Mutating a minibinder against a Veillonellaceae nitroreductase domain-containing protein

The target, a nitroreductase domain-containing protein from Veillonellaceae, has the sequence: MLEAIYKRRSIRHFLQKPIPQEDLNQILEAGMWAPSEKNAQPWKFIVIRGAERKAMVKCLKEGIMKNRKGEENAIFGKKYEKFIPSAIYTARVLEQAPVIVFVMNTKGLNYREDHPKDEYLMELADIQSISAAIQNMCLEATNRNIGSLWTCNVFFAYDELKEWLHEDGEMAAAIAFGYTDKEVRPLPRKPMDQVVEYRGDYPDEWKDMLK

The starting 70-residue minibinder has the sequence: SLEDFLRELEDEIRASRDDPDGIFRIFLELLDRLLSRDDVTDDAIDRLLDEFDESPPDGVIYGEDDPFTF

Here is the predicted structure of the unmutated complex.
């Protein structure tokens, strides 16, 4: 297995140092090399650095607090009140990280509208394409000893951040990148026999080829 | 007072520093209690966040206590 697959961790403590442009370019390029449905490449990467991070975090905090208060048009409202503390902590992490990359779905459906079933299924394919791009970026960062955090906590400020970004596409995720000096333990994995089921086997002729 | 309450929460984080399996869950519970106060301020929130950021041991478990993070 590629070493980065085992090594990748969700990093929440970032050193206050820049990522060199060459390394950032390679991380972004890794995302661009992801497979996508019909090769549509339905992503746009918006890189936030410097003072823009503070403006972004202010916007995020405003949206989070609207959800906690249950304000009209809050996307999650009080039903998800118990998730608000982690969203607030994520806002702190995103402010600390030297680089934030918003990942837009350029083919995304407006979530405030109803859409036909076939469009939702096509959007699932686009989301899988975007997830491949995000994971490629995280693995390339890991290979360069750069930490990452892949988060959708930005959805607590979905409308606020989308307006702030001033983009036509739909927001799929935010990724923080930066160096860390904290060791992070891997989360446990379910046993293979719990998540893998075989149905059938190779013909005997094919099995003889493995000898 | 908010100050006295916040100092109690900060002390609970410090007391949890040797529990990498539980400290994040505890921190989120404490933050939720702080956010539930009518007199909570941005400065109080930042202080509790600072206390956690300065204190976490290596190997903290974030697990299912951090929804929407992959």
């Amino acid at each position: 297995m590629l070493e980065a697959i085992y090594k990748r961790r969700s990093i929440r403590h970032f050193l206050q140092k820049p990522i060199p442009q060459e390394d950032l370019n390679q991380i972004l390029e890794a995302g661009m090399w992801a497979p996508s449905e019909k090769n549509a490449q339905p992503w746009k990467f918006i890189v936030i650095r410097g003072a823009e991070r503070k403006a972004m975090v202010k916007c995020l905090k405003e949206g989070i607090m609207k959800n906690r208060k249950g304000e009209e048009n809050a996307i999650f409202g009080k039903k998800y009140e118990k998730f608000i503390p982690s969203a607030i902590y994520t806002a702190r992490v995103l402010e600390q990280a030297p680089v934030i990359v918003f990942v837009m779905n350029t083919k995304g459906l407006n979530y405030r509208e109803d859409h036909p079933k076939d469009e939702y299924l096509m959007e699932l394919a686009d989301i899988q394409s975007i997830s491949a791009a995000i994971q490629n970026m995280c693995l390339e960062a890991t290979n360069r000893n750069i930490g990452s955090l892949w988060t959708c906590n930005v959805f607590f400020a979905y409308d606020e951040l989308k307006e702030w970004l001033h983009e036509d596409g739909e927001m799929a995720a935010a990724i923080a990148f930066g160096y860390t000096d904290k060791e992070v333990r891997p989360l446990p994995r379910k046993p293979m026999d719990q998540v893998v089921e075989y149905r059938g086997d190779y013909p005997d002729e094919w099995k003889d080829m493995l000898k | 007072s908010l100050e006295d309450f916040l100092r109690e929460l900060e002390d609970e984080i410090r007391a949890s520093r040797d529990d990498p399996d539980g400290i994040f869950r505890i921190f989120l519970e404490l933050l939720d209690r702080l956010l539930s106060r009518d007199d909570v301020t941005d400065d109080a929130i930042d202080r509790l966040l600072d206390e956690f950021d300065e204190s976490p041991p290596d190997g903290v478990i974030y697990g299912e206590d951090d929804p929407f993070t992959f």

The site has a helical part and a loop part. The binder's second and third helices lay hydrophobic side chains over target P85, I88 and Y89, with aspartates pairing with target R68 and R92. The binder's long C-terminal tail follows target E183 to L187, passes target R12, and ends with F68 and F70 beside target W150 to F156.

All structures and outcomes here are computed rather than measured, with changes in binding read from how a structure prediction model rates each variant's interface. Each mutant is built on and compared with the current lead, initially the starting design. Mutations always refer to binder residues.

L31K/D46Y/D66V is predicted to diminish binding greatly and is set aside. In the starting design, L31 on helix 2 rests against target P85 and I88, D46 on helix 3 forms a salt bridge with target R92, and D66 in the tail forms one with target R12. The mutant cannot be placed reliably. Putting a charge into a hydrophobic contact and removing ion pairs could both be costly, but their effects cannot be separated.

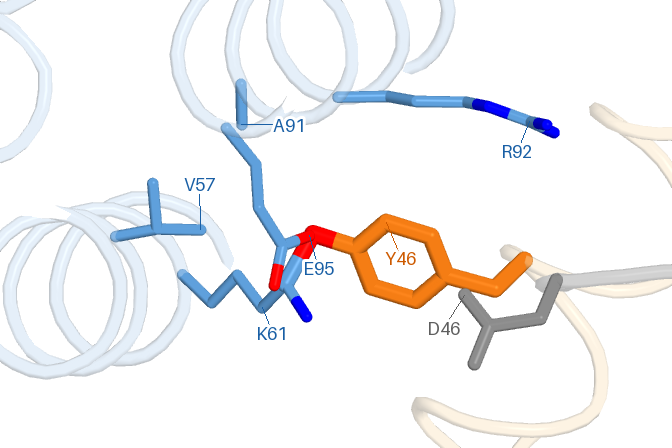
D46Y near target K61, R92 and E95, with the old side chain in gray, the new one in orange and target residues in blue. In every panel, a dashed line is a polar contact in that particular model; the discussion ignores those that don't recur across predictions.

P20N leaves predicted binding about the same and is not kept. This loop proline only grazes target R185, and asparagine makes no consistent contact, suggesting that the position contributes little.

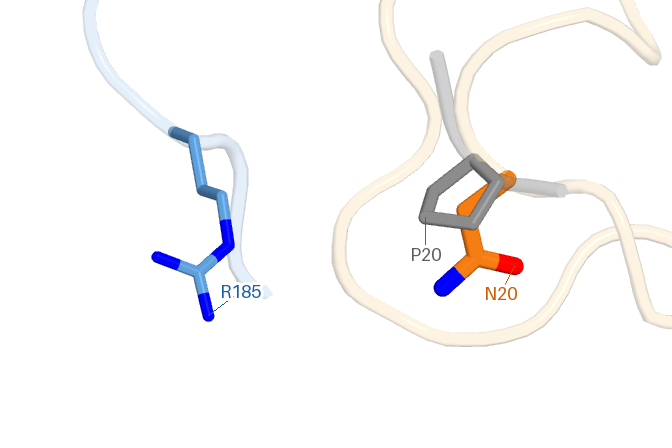
P20N beside target R185.

L35E is a far poorer predicted binder and is dropped. L35, on helix 2, lies against target R68, P85 and I88, whereas the mutant has no dependable docked position. Although glutamate could in principle pair with the arginine, the likely explanation is that a carboxylate loses its surrounding water and gains little against proline and isoleucine.

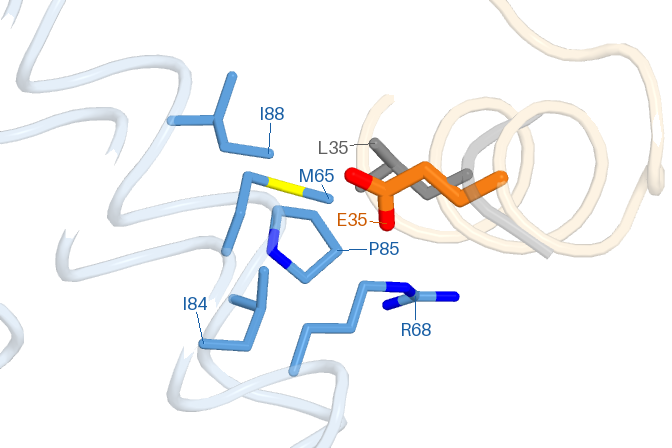
L35E laid onto the earlier design's pose, with target M65, R68, I84, P85 and I88.

D65L makes no appreciable difference to predicted binding, so the current lead stands. Aspartate and leucine alike merely brush target S86 from the tail. Added hydrophobicity presumably offers little without a surface to bury it against.

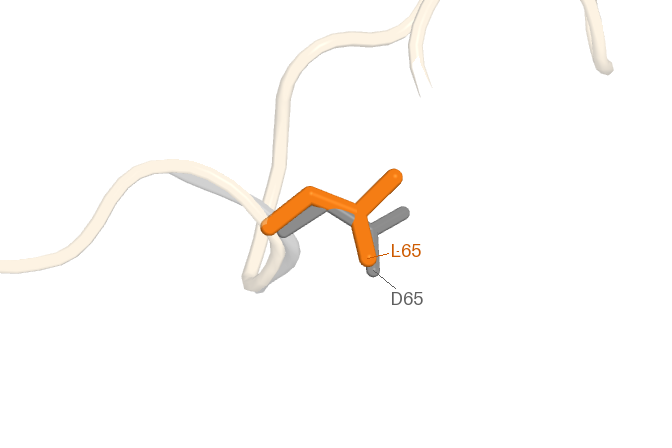
D65L, with no target residue close enough to be drawn.

P56T is predicted to boost binding and becomes the current lead. The proline, early in the tail, hardly reaches target H13 and K182. Threonine sits against K182 and makes a hydrogen bond to it through the backbone. Binder V60 also gains a backbone hydrogen bond with target R185, and binder D53 engages target Y89 as binder L49 leaves it. Removing proline's ring may let the tail settle closer to the target.

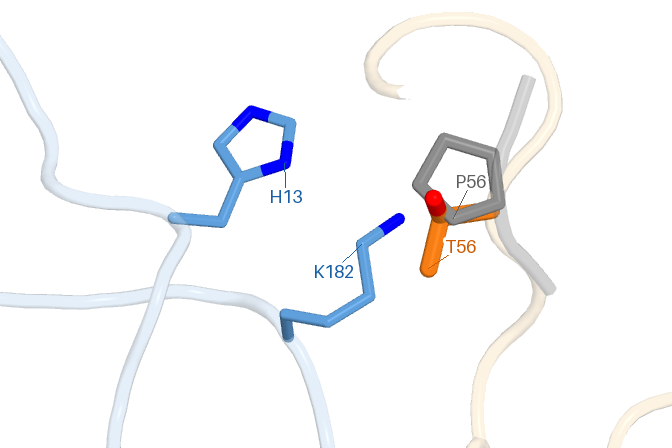
P56T with target H13 and K182.

With E8A, predicted binding is essentially unchanged, and the mutation is not retained. Neither residue makes steady contact with the target from this position on helix 1.

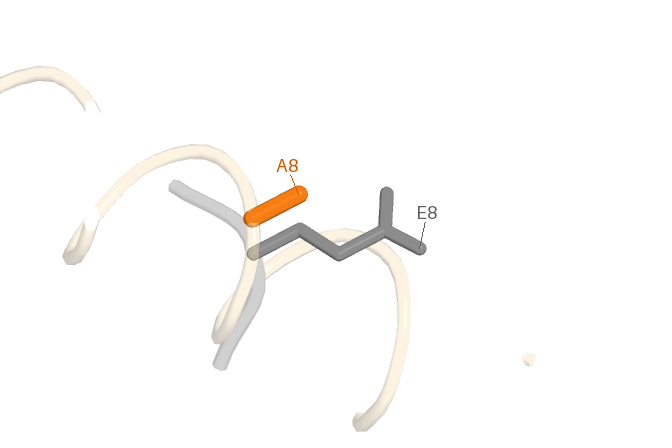
E8A, with no target residue near enough to show.

D50S/F68Y is a poorer predicted binder and is discarded. On helix 3, serine reduces the salt bridge with target R92 to a hydrogen bond, and binder D46 loses its hold on that arginine too. In the tail, tyrosine keeps the phenylalanine's contacts with target F76, C152, N153 and F156 but loses F83. Weaker charge pairing or a hydroxyl in a largely nonpolar pocket could be responsible.

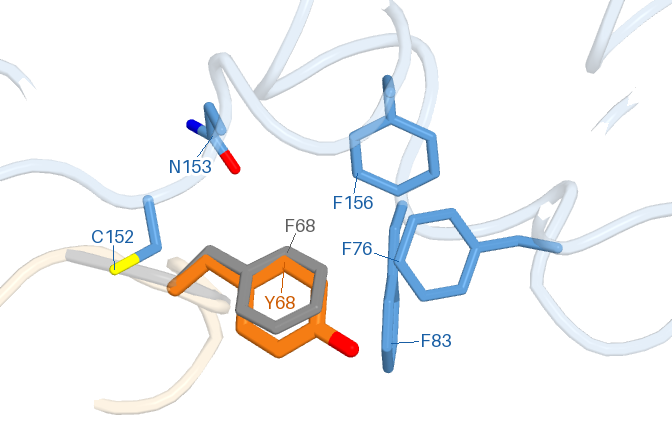
F68Y among target F76, F83, C152, N153 and F156.

D58N/Y62Q is predicted to diminish binding, and the current lead stays. D58 hydrogen-bonds to the backbone of target E183, which N58 only skims. Y62 lies against target R12 and V184, whereas Q62 meets target L187 instead. Binder T56 and G59 also lose hydrogen bonds to target K182 and E183, so the pair appears to loosen this stretch of tail.

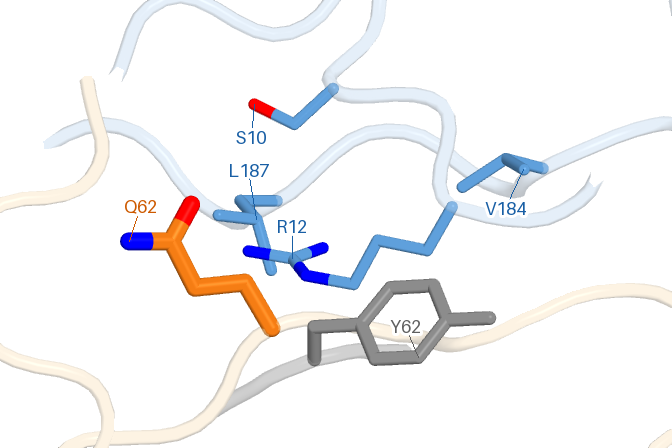
Y62Q with target S10, R12, V184 and L187.

T56P/F70R greatly diminishes predicted binding and is not pursued. The restored proline gives up target K182 and contacts target R12. At the C-terminus, arginine still reaches target S10 and W150 but loses the phenylalanine's contact with C152 and its backbone hydrogen bond with W150. The whole binder shifts. Undoing a helpful mutation probably explains part of the loss, leaving the share due to F70R uncertain.

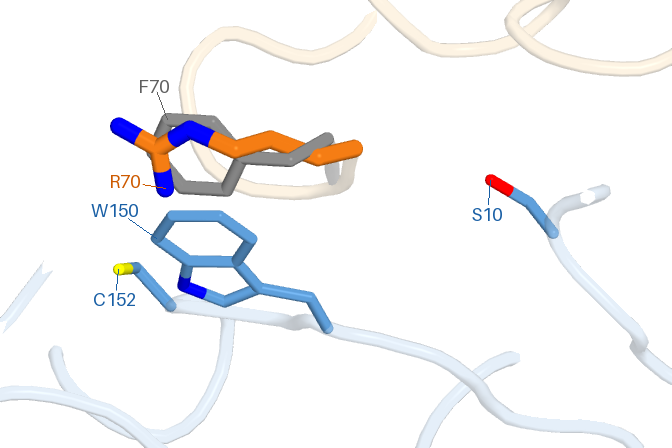
F70R with target S10, W150 and C152.

T56K/G63Y/T69S is a better predicted binder and takes over as the current lead. K56 keeps the hydrogen bond with target K182 and adds others to target H13, Y89 and the backbone of R12. Y63 covers target L187 and P188, where glycine scarcely touched L187. S69 gives up threonine's contact with target L149. The lysine's long reach and the tyrosine's broad ring are plausible sources of the gain, though neither is tested alone.

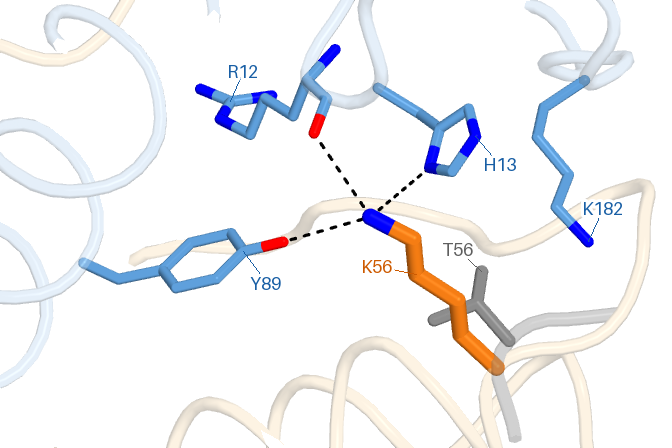
T56K with target R12, H13, Y89 and K182.

P20Q/V60I is predicted to boost binding and is adopted as the current lead. Q20, like proline, only grazes target R185. V60 has light contact with target E183 to R185 in the preceding design, while I60 makes a backbone hydrogen bond with R185. Binder K56, meanwhile, loses its hydrogen bond to target K182. Isoleucine may help seat the tail, but these small changes do not fully explain the improvement.

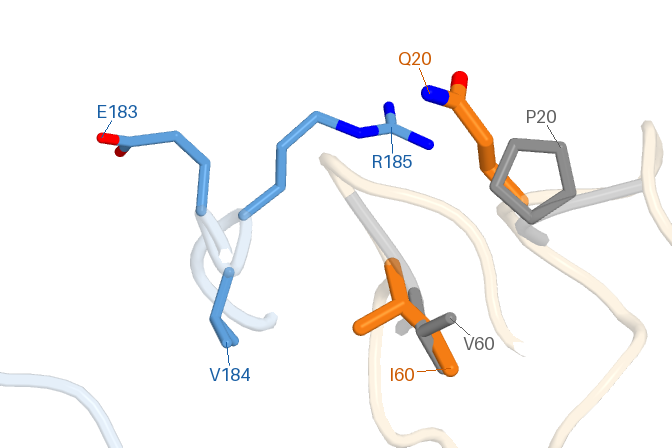
V60I and P20Q with target E183, V184 and R185.

F68I on its own is a much poorer predicted binder and is rejected. F68 nestles among target F76, C152, N153, F155 and F156, with a backbone hydrogen bond to C152. Isoleucine retains only its packing against C152, and binder Y63 and E64 lose contact with target P188 and R12, respectively. Hydrophobicity is evidently insufficient: the pocket seems to need a flat ring that can reach its aromatic walls.

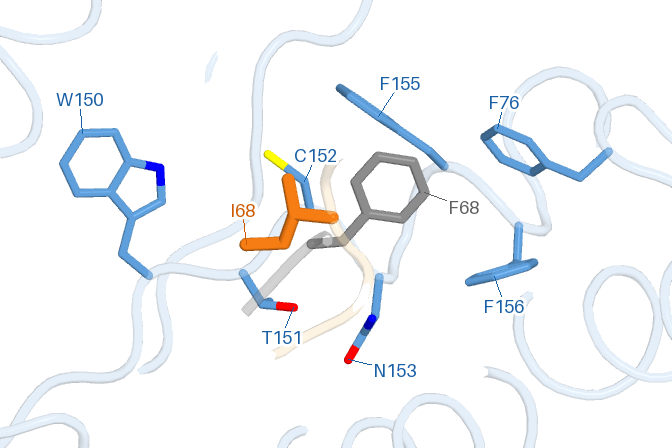
F68I with target F76, W150, T151, C152, N153, F155 and F156.

For F24L/D53R, predicted binding is greatly diminished, and the current lead holds. F24 on helix 2 and D53 on helix 3 both contact target Y89, and D53 also pairs with target R92. The mutant docks differently, with L24 against target E81, K82 and P85 and R53 making no lasting contact. Repulsion between the arginines and loss of aromatic packing are both reasonable explanations.

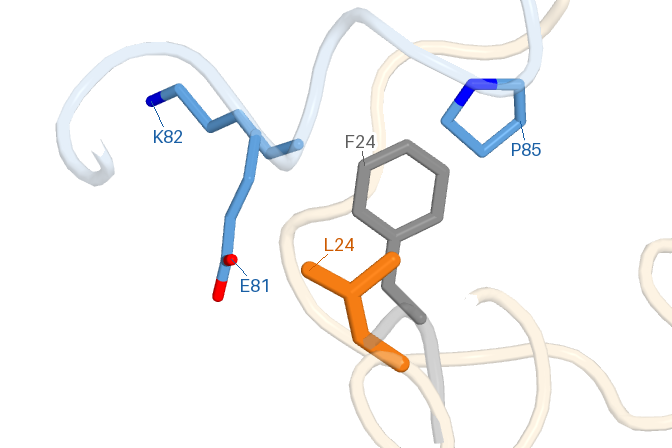
F24L with the old binder laid onto the new pose, beside target E81, K82 and P85.

L35M/L49D/D58F is a far poorer predicted binder and is set aside. M35 keeps target R68 and I88 but loses P85. On helix 3, D49 stays against target R92 but trades the leucine's contact with I88 for Y89. F58 touches target E183 without aspartate's hydrogen bond. Binder L31 also leaves target I88, and binder D46 loses its salt bridge to target R92. Erosion of the hydrophobic patch may matter, although no single mutation can be blamed.

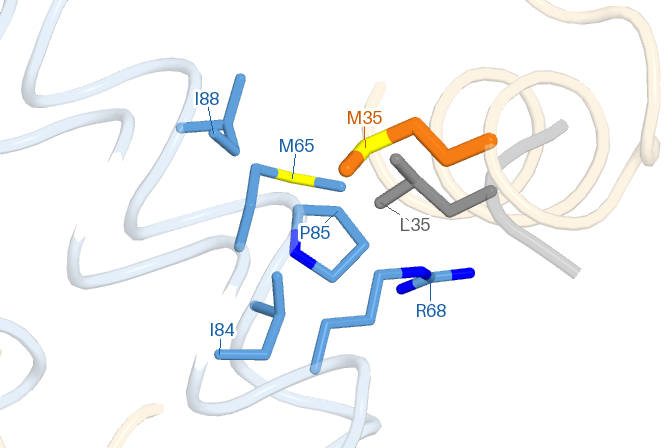
L35M with target M65, R68, I84, P85 and I88.

F70Q is predicted to diminish binding and is not kept. Glutamine remains against target W150 but loses the contact with C152 and the hydrogen bond to S10. Farther away, binder D32 and S36 release target R68. Together with the arginine variant, this suggests that a polar side chain anchors the C-terminus less well than phenylalanine.

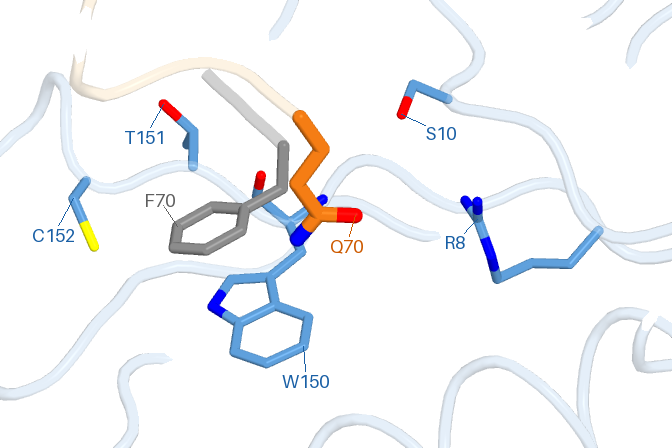
F70Q with target R8, S10, W150, T151 and C152.

L49V/D58N also yields a poorer predicted binder, leaving the current lead in place. The shorter valine contacts target Y89 and R92 but no longer I88. This time N58 preserves aspartate's contacts with target E183, including the hydrogen bond. That points tentatively to position 49, although D58N is never tested alone.

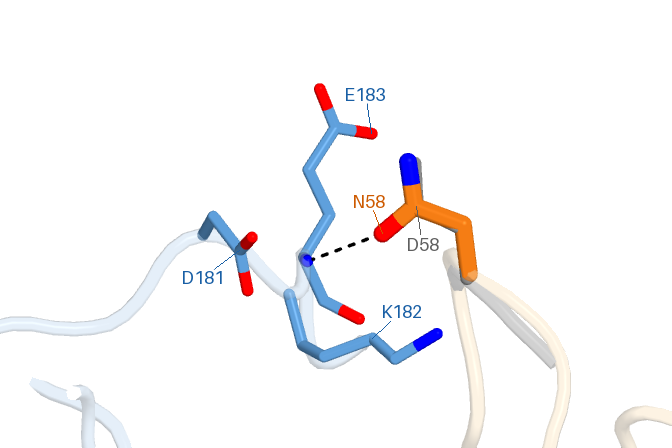
D58N with target D181, K182 and E183.

Q20K has about the same predicted binding and is not adopted. Lysine, like glutamine, stays at the fringe of target R185, consistent with a tolerant position.

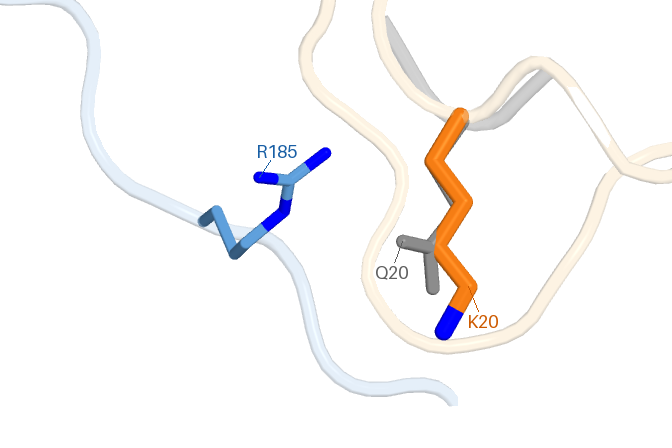
Q20K beside target R185.

F52L/Y62V is predicted to diminish binding greatly and is dropped. L52 on helix 3 still meets target Y89, as phenylalanine does, but V62 has no regular contact to replace the tyrosine's with target R12 and V184. Binder D53 also loses target Y89, and binder K56 loses its hydrogen bond to target R12. The smaller side chains may fail to support their neighbors, with either or both at fault.

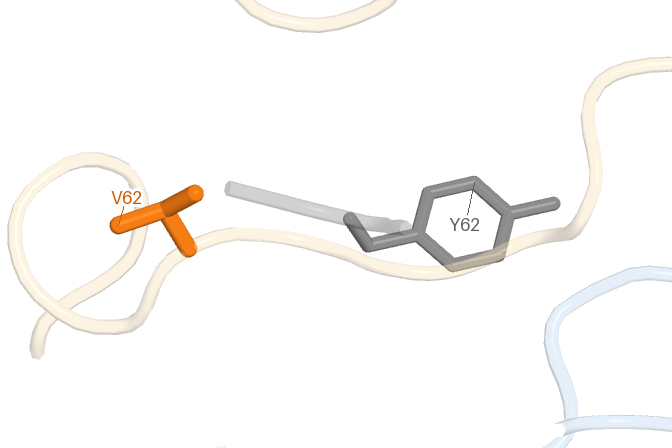
Y62V with the old binder laid onto the new pose and no target residue close enough to be drawn.

The best design carries P20Q/P56K/V60I/G63Y/T69S. It is a far better predicted binder than the starting design, and its interface is modelled with confidence. Its sequence is: SLEDFLRELEDEIRASRDDQDGIFRIFLELLDRLLSRDDVTDDAIDRLLDEFDESKPDGIIYYEDDPFSF

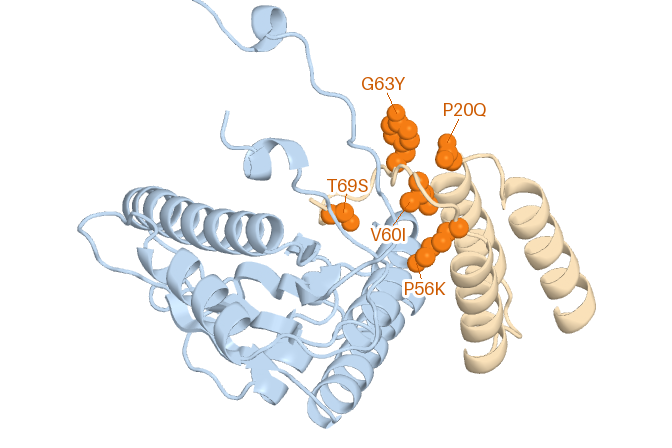
The final complex, with the target in pale blue, the binder in pale orange and side chains that differ from the start as orange spheres.

Against the helical part of this target, the predictions favor hydrophobic side chains edged by acidic ones. Binder L31, L35 and L49 cover target I88 and its surroundings, while binder F24, F27 and F52 meet target Y89. Binder D32 pairs with target R68, and binder D46, D50 and D53 with target R92. The case for L35 rests on a single mutation, whereas the others are inferred from combined mutations or contacts alone.

Along the loops, the predictions favor a tail that hydrogen-bonds to the backbone of target E183 and R185 and ends in aromatic anchors, above all F68 in the pocket around target F156, and also F70 against target W150 and C152. The best tail also has a hydrogen-bonding lysine at 56, aspartate at 58, isoleucine at 60 and tyrosines at 62 and 63. Binder positions 8, 20 and 65 appear tolerant. The changes to avoid are charges in the hydrophobic patch, loss of the acids facing target R92, proline at 56, and nonaromatic replacements for F68 or F70.